# Tuning a minibinder against a Colletotrichum CENP-V/GFA domain

The starting design was a helical minibinder of 71 residues, modelled against a CENP-V/GFA domain-containing protein from Colletotrichum. All structures and binding effects described here were computed, not measured.

Target sequence: MSDTLACQTLINGSCLCGAVKYTIAGGYALTVLCHCNSCRKFTGSSFGANSLVDRAADLTGLVVNQNLTVHDLESKISVYTASTAESGTSLARSFCSACGSSLFVANNALPNQVAVTSGSMDNVQGGHDADNDKMWKPKLEFFCKRKATWLATEGTVQRDSM

Starting binder: GKSKNMSYKEIMELAEERMEEAIENNSGASFDDKMVVAAEAAEEVADEYDADEEDILWEFLKVILEYKRSQ

A model of the two together, with the target as the first chain:
């Protein structure tokens, strides 16, 4: 019984300086590319690559088994919170205060979900490097009307209409 | 553009309904294809009602995660 659980896939990730580390032990759903301005500003890149993880609440709403486990040994996570103007939804963007790595986006309307920056993902435990690429390969791109004209992507379903 | 009298909450509920209908109308499709039709439905609502792109993205993510969990 326990040997079967020992074969489960784990995704490990970290910030650039290594002060913040995390493990995704389940609940990974998909990775998307997003060309919206908020994702570009948060990452400092032409787009964001976001991996969605379902942090299931357990035992009558108590969070006992989280699929995302975060280790912040030096307390370096800082959070920027902003509300969307129309919904009042609050988005919390987590980053390493020591090295600046963008790590997580949480939505107060969806407390059991978190977006993890795919660029902070390091490896699949027990896998080969090629398995890493397949594990979090983006499936879909959003807001392609904002996509940089010099950027080409492959392997995603691109939304051409708008 | 259709009616502009809907509340913002009603617009988000409409987006959810349209995405769920798109998925149901494509019940035999792969998960990836269901994601595409749901994303198209959400974007159509955003365009029709000038909804915030980020709000619509998170509504799409909610719908897709709920769908995947139910499978």
């Amino acid at each position: 019984m326990s040997d079967t659980l020992a074969c489960q896939t784990l995704i490990n990730g970290s910030c650039l300086c290594g002060a913040v580390k995390y493990t995704i032990a389940g609940g990974y759903a998909l990775t998307v590319l997003c060309h919206c301005n908020s994702c570009r500003k948060f990452t400092g890149s032409s787009f964001g690559a976001n991996s969605l993880v379902d942090r299931a609440a357990d035992l009558t709403g108590l969070v006992v088994n989280q699929n995302l486990t975060v280790h912040d040994l030096e307390s370096k996570i800082s959070v920027y919170t902003a509300s969307t103007a129309e919904s009042g939804t609050s988005l919390a963007r987590s980053f390493c205060s020591a090295c600046g790595s963008s790590l997580f986006v949480a939505n107060n309307a969806l407390p059991n979900q978190v977006a993890v920056t795919s660029g902070s993902m390091d490896n699949v435990q027990g896998g080969h490097d090629a398995d890493n690429d397949k594990m979090w390969k983006p499936k879909l791109e959003f807001f392609c009307k904002r996509k940089a004209t010099w950027l080409a992507t492959e392997g995603t379903v691109q939304r051409d209409s708008m | 553009g259709k009616s502009k009298n809907m509340s913002y909450k009603e617009i988000m509920e409409l987006a959810e309904e349209r995405m769920e209908e798109a998925i149901e109308n494509n019940s035999g499709a792969s998960f990836d294809d269901k994601m595409v039709v749901a994303a198209e439905a959400a974007e159509e609502v955003a365009d029709e009602y000038d909804a915030d792109e980020e709000d619509i993205l998170w509504e799409f993510l909610k719908v897709i995660l709920e769908y995947k969990r139910s499978q």

Binder helix 3 lay across the target's strands, with L57, W58, F60, L61 and L65 against largely nonpolar side chains. Near its start, binder E53 formed salt bridges with target K145 and R146, and binder E54 with target R93. From helix 2, binder M35, V36, A39 and E43 met a surface including target L30, L140, F142 and R159. In helix 1, binder Y8 rested against the target loop at E86 and S87.

## Trial 1: Y8->I and D52->F

The Y8->I, D52->F variant was predicted to bind on par with the starting design, which remained the running best. Binder I8 met target E86 and S87 as the tyrosine had, suggesting that this loop did not need an aromatic partner. Binder position 52, in a loop, made no lasting contact as either aspartate or phenylalanine.

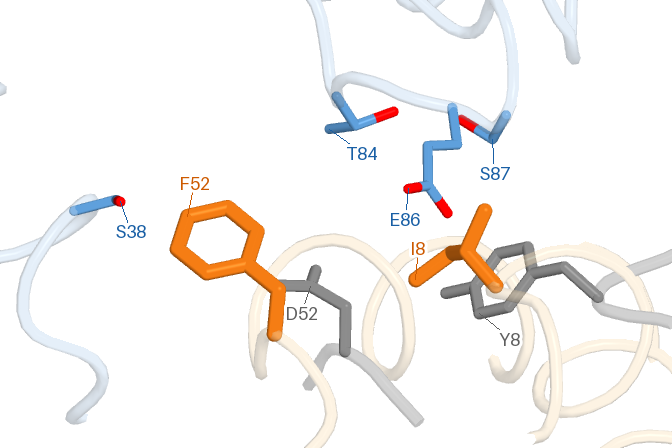
Y8->I and D52->F near target S38, T84, E86 and S87, with old side chains in gray, new ones in orange and target residues in blue. These views use one predicted model apiece and draw its polar contacts as dashes; the text follows the consensus of the predictions, so the two can differ.

## Trial 2: F60->Y and R69->D

Checked in silico, F60->Y with R69->D looked like a wash. In helix 3, binder Y60 kept the ring's contacts with target L140 and F142. Binder D69 gave up the salt bridge to target D54 with no evident cost, perhaps because an ion pair near the chain's end is exposed to water and contributes little.

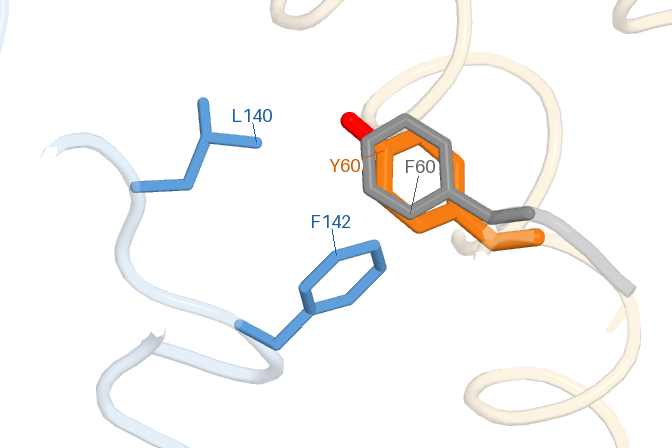
F60->Y with target L140 and F142.

## Trial 3: Y8->F and A39->V

The sequence containing Y8->F and A39->V was predicted to bind about as tightly as the running best. Binder F8 added a contact with target T84 and a backbone hydrogen bond to target E86. In helix 2, the larger V39 still fitted against target L140 and F142, and binder M35 also reached L140. These additions did not translate into a gain.

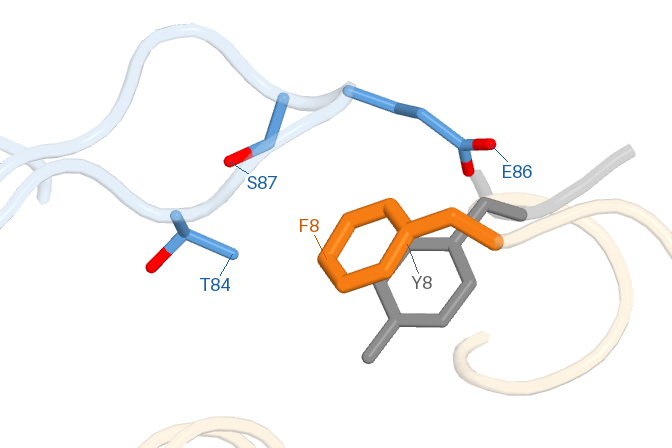
Y8->F with target T84, E86 and S87.

## Trial 4: E43->R and F60->N

In the E43->R, F60->N variant, predicted recognition of the target was poorer than in the running best. Binder E43 had lain against target R159, whereas R43 only grazed R159 and F143. Binder N60 kept target F142 but lost L140, which binder M35 now touched. A positive charge near an arginine, or a small amide replacing a ring on a nonpolar surface, could each explain the loss.

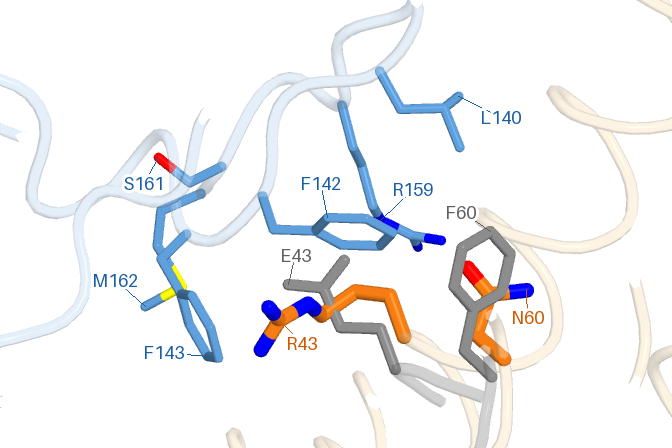
E43->R and F60->N with target L140, F142, F143, R159, S161 and M162.

## Trial 5: L61->M and R69->Y

The computed outcome of L61->M and R69->Y for engagement of the target was no real change. Binder M61, similar to leucine in size and character, stayed against target L52. Binder Y69 replaced the salt bridge to target D54 with a hydrogen bond, and binder W58 picked up target A115.

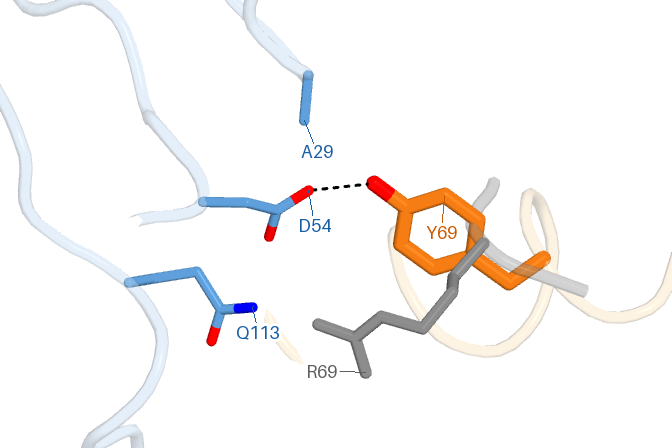
R69->Y with target A29, D54 and Q113.

## Trial 6: D55->N and K62->Y

Modelled binding of the D55->N, K62->Y variant was level with that of the running best. In helix 3, binder D55 had only brushed target T84, S87 and T89, and N55 did little more than graze target L91. Binder Y62 lay against target L110 as the lysine had, probably because either side chain offers a leucine some nonpolar surface.

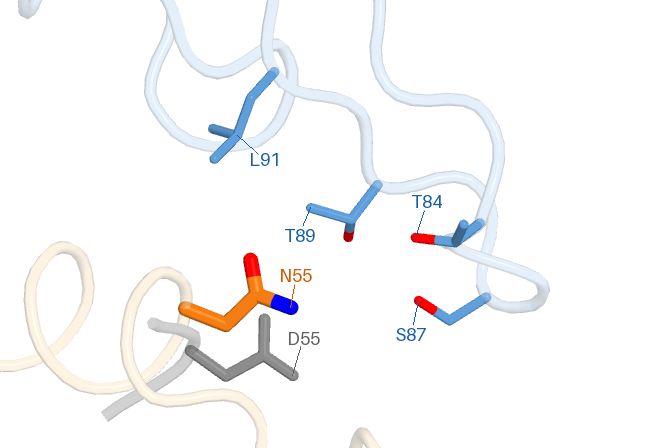
D55->N with target T84, S87, T89 and L91.

## Trial 7: Y8->H and F60->V

In silico, Y8->H with F60->V looked like neither an upgrade nor a downgrade. Binder H8 retained target E86 and S87. Binder V60 kept target F142 but no longer reached L140. New contacts from binder M35 to target L140, binder D32 to target V157 and binder W58 to target L52 may have compensated for the missing ring.

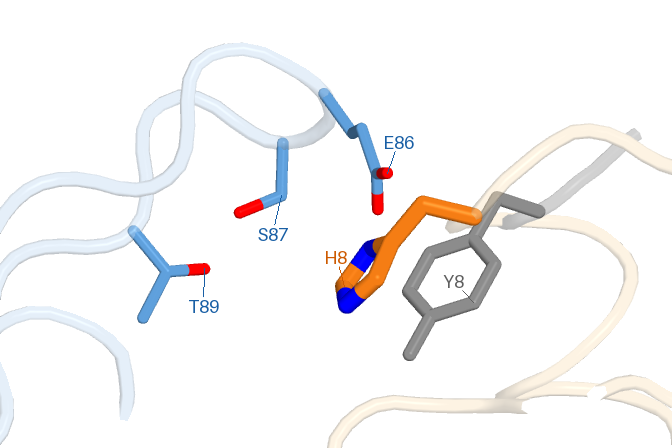
Y8->H with target E86, S87 and T89.

## Trial 8: A39->S and L61->Q

The sequence containing A39->S and L61->Q bound with essentially unchanged tightness in the model. Binder S39 held on to target F142 but lost L140, while binder Q61 still lay against target L52. Both substitutions put polar groups beside nonpolar ones, which often carries a cost, and the contacts did not explain why none appeared.

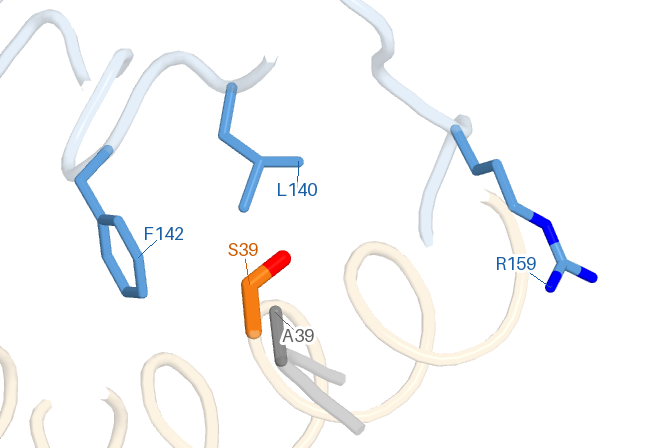
A39->S with target L140, F142 and R159.

## Trial 9: A39->V and E54->R

With A39->V and E54->R, predicted recognition of the target fell below that of the running best. Binder V39 kept target L140 and F142, as it had without penalty in trial 3, so position 54 was the likelier cause. Binder E54 had hydrogen-bonded to target S38 and paired with target R93. R54 still touched target S38 and L91, but lost both polar interactions and brought its positive charge close to R93, where repulsion would be expected.

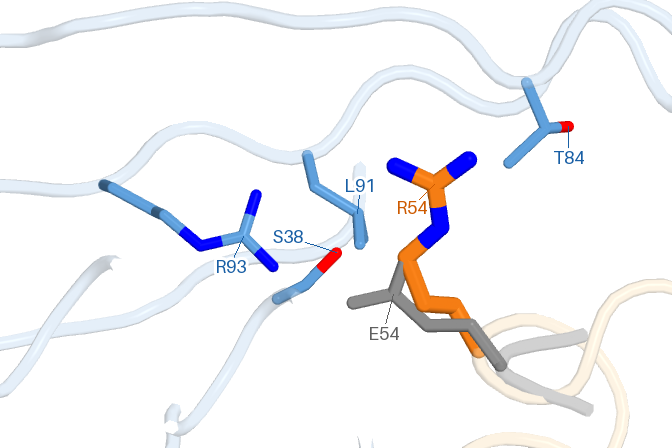
E54->R with target S38, T84, L91 and R93.

## Trial 10: L61->A and K68->L

For engagement of the target, L61->A and K68->L produced no appreciable computed change. Even an alanine at binder position 61 touched target L52, while binder L68 lost the lysine's contact with target A29. Binder I64 now met target L30, binder W58 met target A115 and binder M35 met target K139, possibly offsetting the lost bulk.

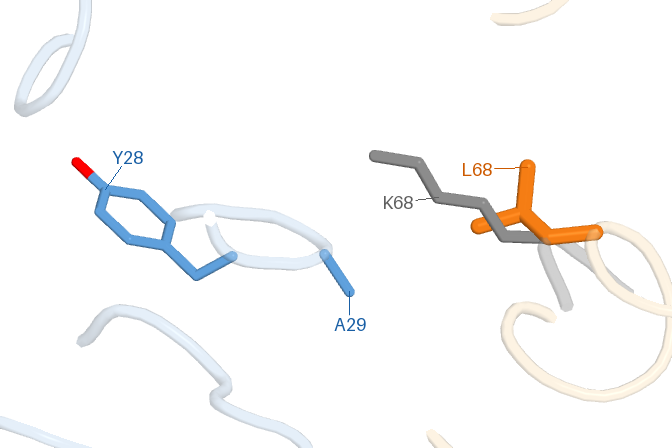
K68->L with target Y28 and A29.

## Trial 11: E43->L and E53->W

The E43->L, E53->W variant was predicted to bind more weakly than the running best. It could not be placed reliably on the target, so its contacts were unknown. Binder E43 had touched target R159, and binder E53 had lain against target F143 while pairing with K145 and R146. Replacing both acids with nonpolar side chains plausibly removed a charge match to this basic region, though neither substitution was tested alone.

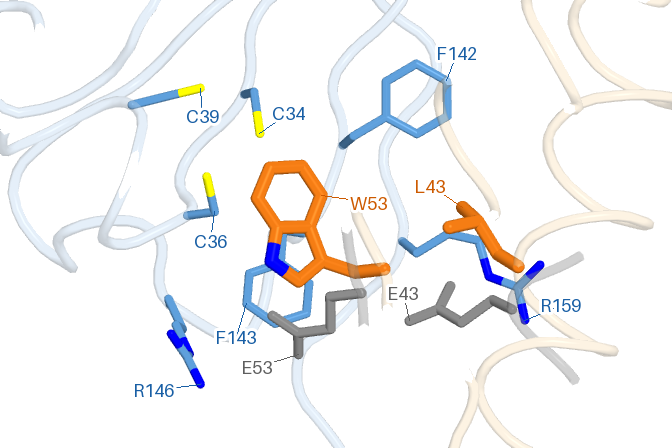
E53->W and E43->L with target C34, C36, C39, F142, F143, R146 and R159.

## Trial 12: E54->I and F60->H

Checked in silico, E54->I with F60->H came out about even, although the binder shifted on the target. Binder I54 left target S38, L91 and R93 for F143, and binder H60 exchanged target L140 for M162 while keeping F142. Binder A42 and I56 also reached target M162, and binder E43 hydrogen-bonded to target S161. These gains may have balanced the losses, which included binder E53's salt bridge to target R146 and binder A39's contact with target F142.

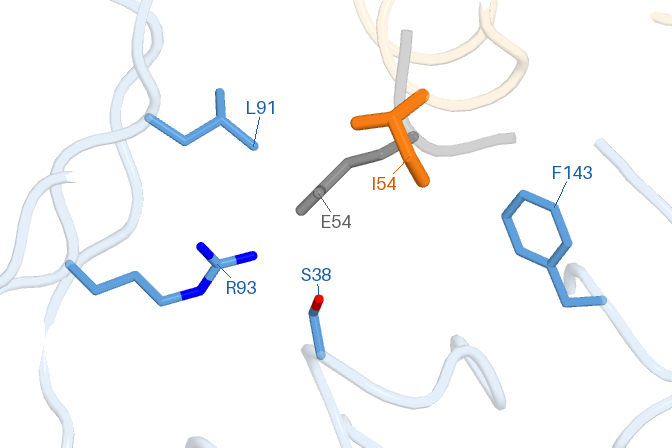
E54->I with target S38, L91, R93 and F143.

## Trial 13: F60->Y and R69->Y

The sequence containing F60->Y and R69->Y was predicted to hold the target about as tightly as the running best. Binder Y60 again covered target L140 and F142, and binder Y69 leaned against target D54 and hydrogen-bonded to it. Both substitutions had appeared earlier with other partners, and the repeated result suggested that they were simply tolerated.

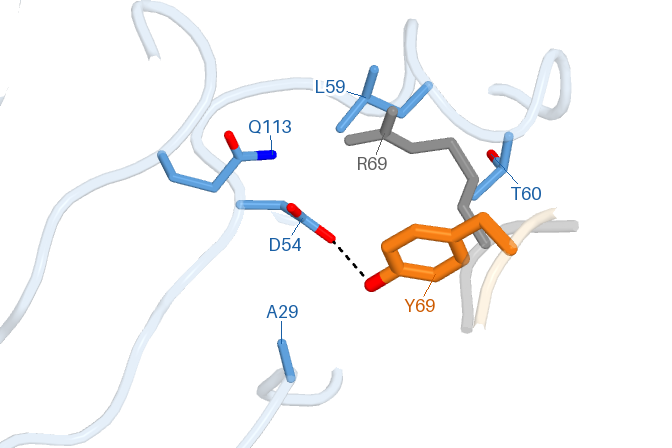
R69->Y with target A29, D54, L59, T60 and Q113.

## Trial 14: L61->F and R69->G

In the L61->F, R69->G variant, predicted recognition of the target was improved, and it became the running best. Binder L61 had touched only target L52, whereas F61 spread across L30, V32 and L52 on the target's strands. Binder W58 added target L52 and A115, and binder G69 lost the salt bridge to target D54.

Methionine, glutamine and alanine at position 61 had brought no gain, which suggested that the ring filled nonpolar space they could not. A contribution from G69 was not excluded.

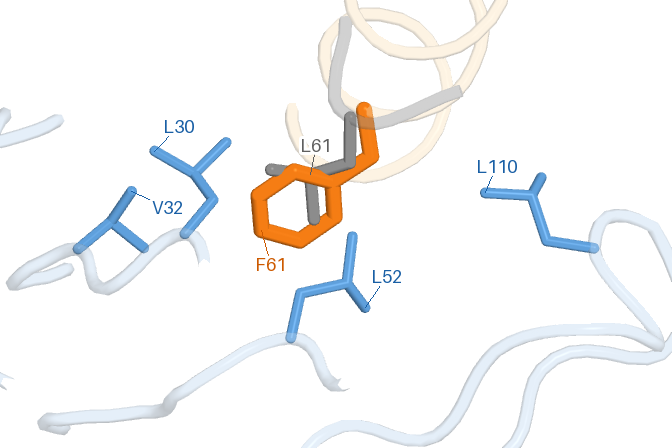
L61->F with target L30, V32, L52 and L110.

## Trial 15: D33->Y and W58->R

The computed outcome of D33->Y and W58->R was a loss of engagement, and neither was kept. In helix 2, binder D33 had skimmed target R159, and Y33 met target M162. Binder W58 had been nested among target L52, L91, V105, N107, L110 and A115, but R58 left them for T89 and A109, hydrogen-bonding to T89. Binder F61 also slipped from target L30 and V32, and binder L57 from target C34. Vacating the tryptophan's largely nonpolar site was the likelier cause.

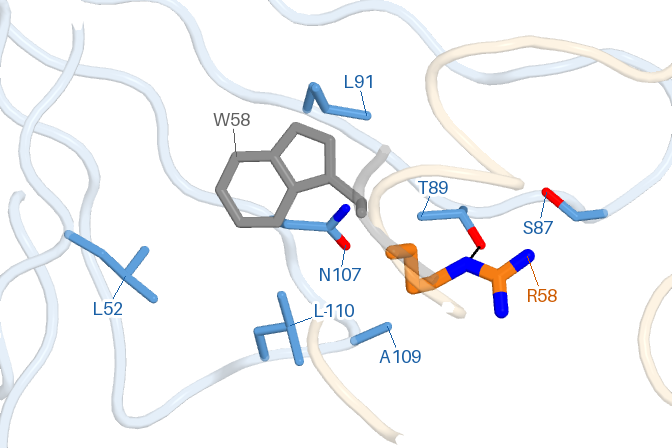
W58->R with target L52, S87, T89, L91, N107, A109 and L110.

## Trial 16: V36->F and E43->N

Modelled binding of the V36->F, E43->N variant was stronger than that of the running best, and both substitutions were carried forward. In helix 2, binder V36 had reached only target L140, while F36 extended to V157 and R159. Binder E43 had by now settled against target F142 and F143, hydrogen-bonding to the F143 backbone. N43 kept that bond and the F142 contact.

Binder A46 and L57 gained contact with target F143, although binder E54 lost its hydrogen bond to target S38. The larger ring and a closer fit of helix 2 may both have helped.

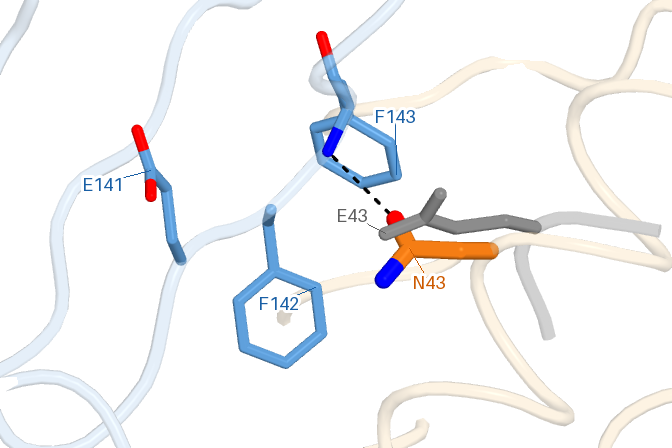
E43->N with target E141, F142 and F143.

## Trial 17: F36->Y and L57->A

In silico, F36->Y with L57->A looked like a downgrade, and the running best stood. Binder Y36 kept the ring's contacts and added a hydrogen bond to the backbone of target R159. Binder A57 retained target F143 but fell short of C34 and F142. Helix 2 also loosened, with A39 leaving target L140 and both N43 and A46 losing their hold on target F143. A gap left by the leucine was a plausible cause, though the tyrosine could also have displaced helix 2.

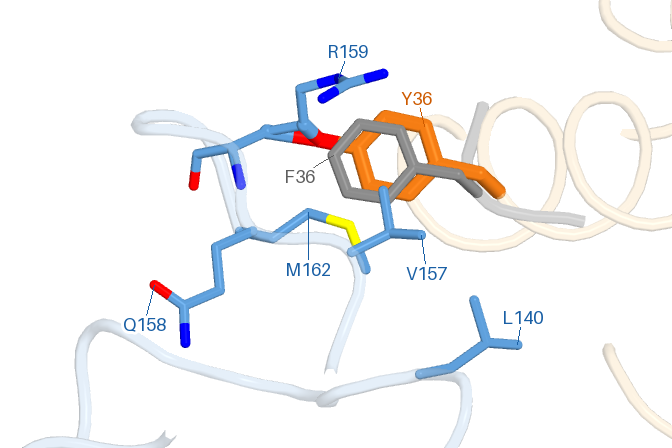
F36->Y with target L140, V157, Q158, R159 and M162.

## Trial 18: V37->Y and E54->L

The sequence containing V37->Y and E54->L bound with much the same predicted tightness and was not adopted. In helix 2, binder V37 had hardly reached target R159, whereas Y37 lay against it and formed a hydrogen bond. Binder L54 kept target L91 but gave up the salt bridge to R93. The effects may have cancelled, but together with trials 9 and 12 this suggested that position 54 could lose its negative charge more easily than accept a positive one.

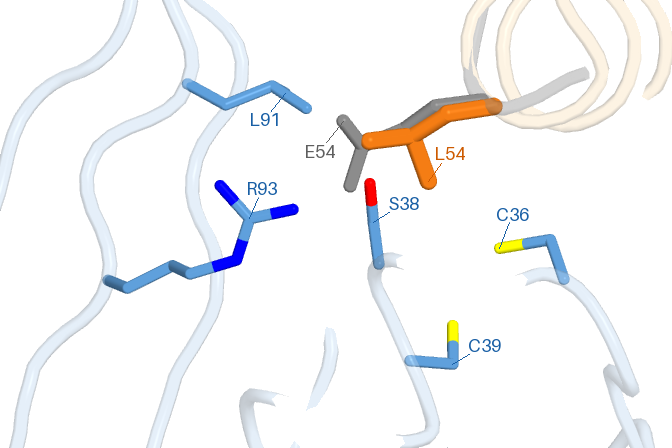
E54->L with target C36, S38, C39, L91 and R93.

## Trial 19: M35->E and K62->R

With M35->E and K62->R, predicted recognition of the target improved over the running best, and both were kept. In helix 2, binder E35 traded the methionine's contact with target L30 for a hydrogen bond to target Y28. Binder R62 lay against target L110 as the lysine had, and binder F36 lost target V157. The new hydrogen bond was the clearest candidate for the gain, but the substitutions were not tested separately.

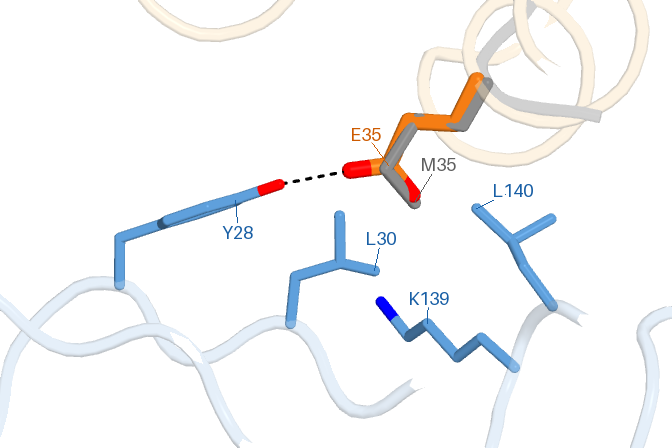
M35->E with target Y28, L30, K139 and L140.

## What the target wants from a binder

The trial 19 design was the best overall, carrying M35->E, V36->F, E43->N, L61->F, K62->R and R69->G. It was predicted to bind far better than the starting design, and its interface was modelled with confidence.

Final binder: GKSKNMSYKEIMELAEERMEEAIENNSGASFDDKEFVAAEAANEVADEYDADEEDILWEFFRVILEYKGSQ

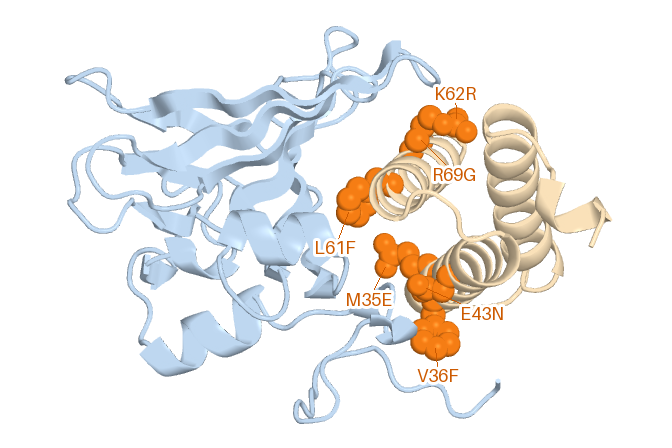
The whole final complex, with the target in pale blue, the binder in pale orange and side chains that differ from the start as orange spheres.

The predictions favored a nonpolar core on binder helix 3: tryptophan at 58 in the site around target L91, V105 and L110, phenylalanine at 61 over target L30, V32 and L52, and leucine at 57 against target C34, F142 and F143. On helix 2, they favored phenylalanine at 36 beside target L140 and R159, and asparagine at 43 bonded to the target F143 backbone.

Around that core, the favored design placed binder E35 by target Y28, binder D32 by target K139, binder E53 by target R146 and binder E54 by target R93, although uncharged residues were tolerated at 54. Binder positions 8 and 69 accepted varied side chains, and position 60 accepted tyrosine, valine or histidine.

The predictions argued against variants with arginine at binder position 54 or 58, alanine at 57, arginine at 43 combined with asparagine at 60, or nonpolar replacements for both E43 and E53. Since every substitution was tested in a pair, these preferences for individual positions remained inferences.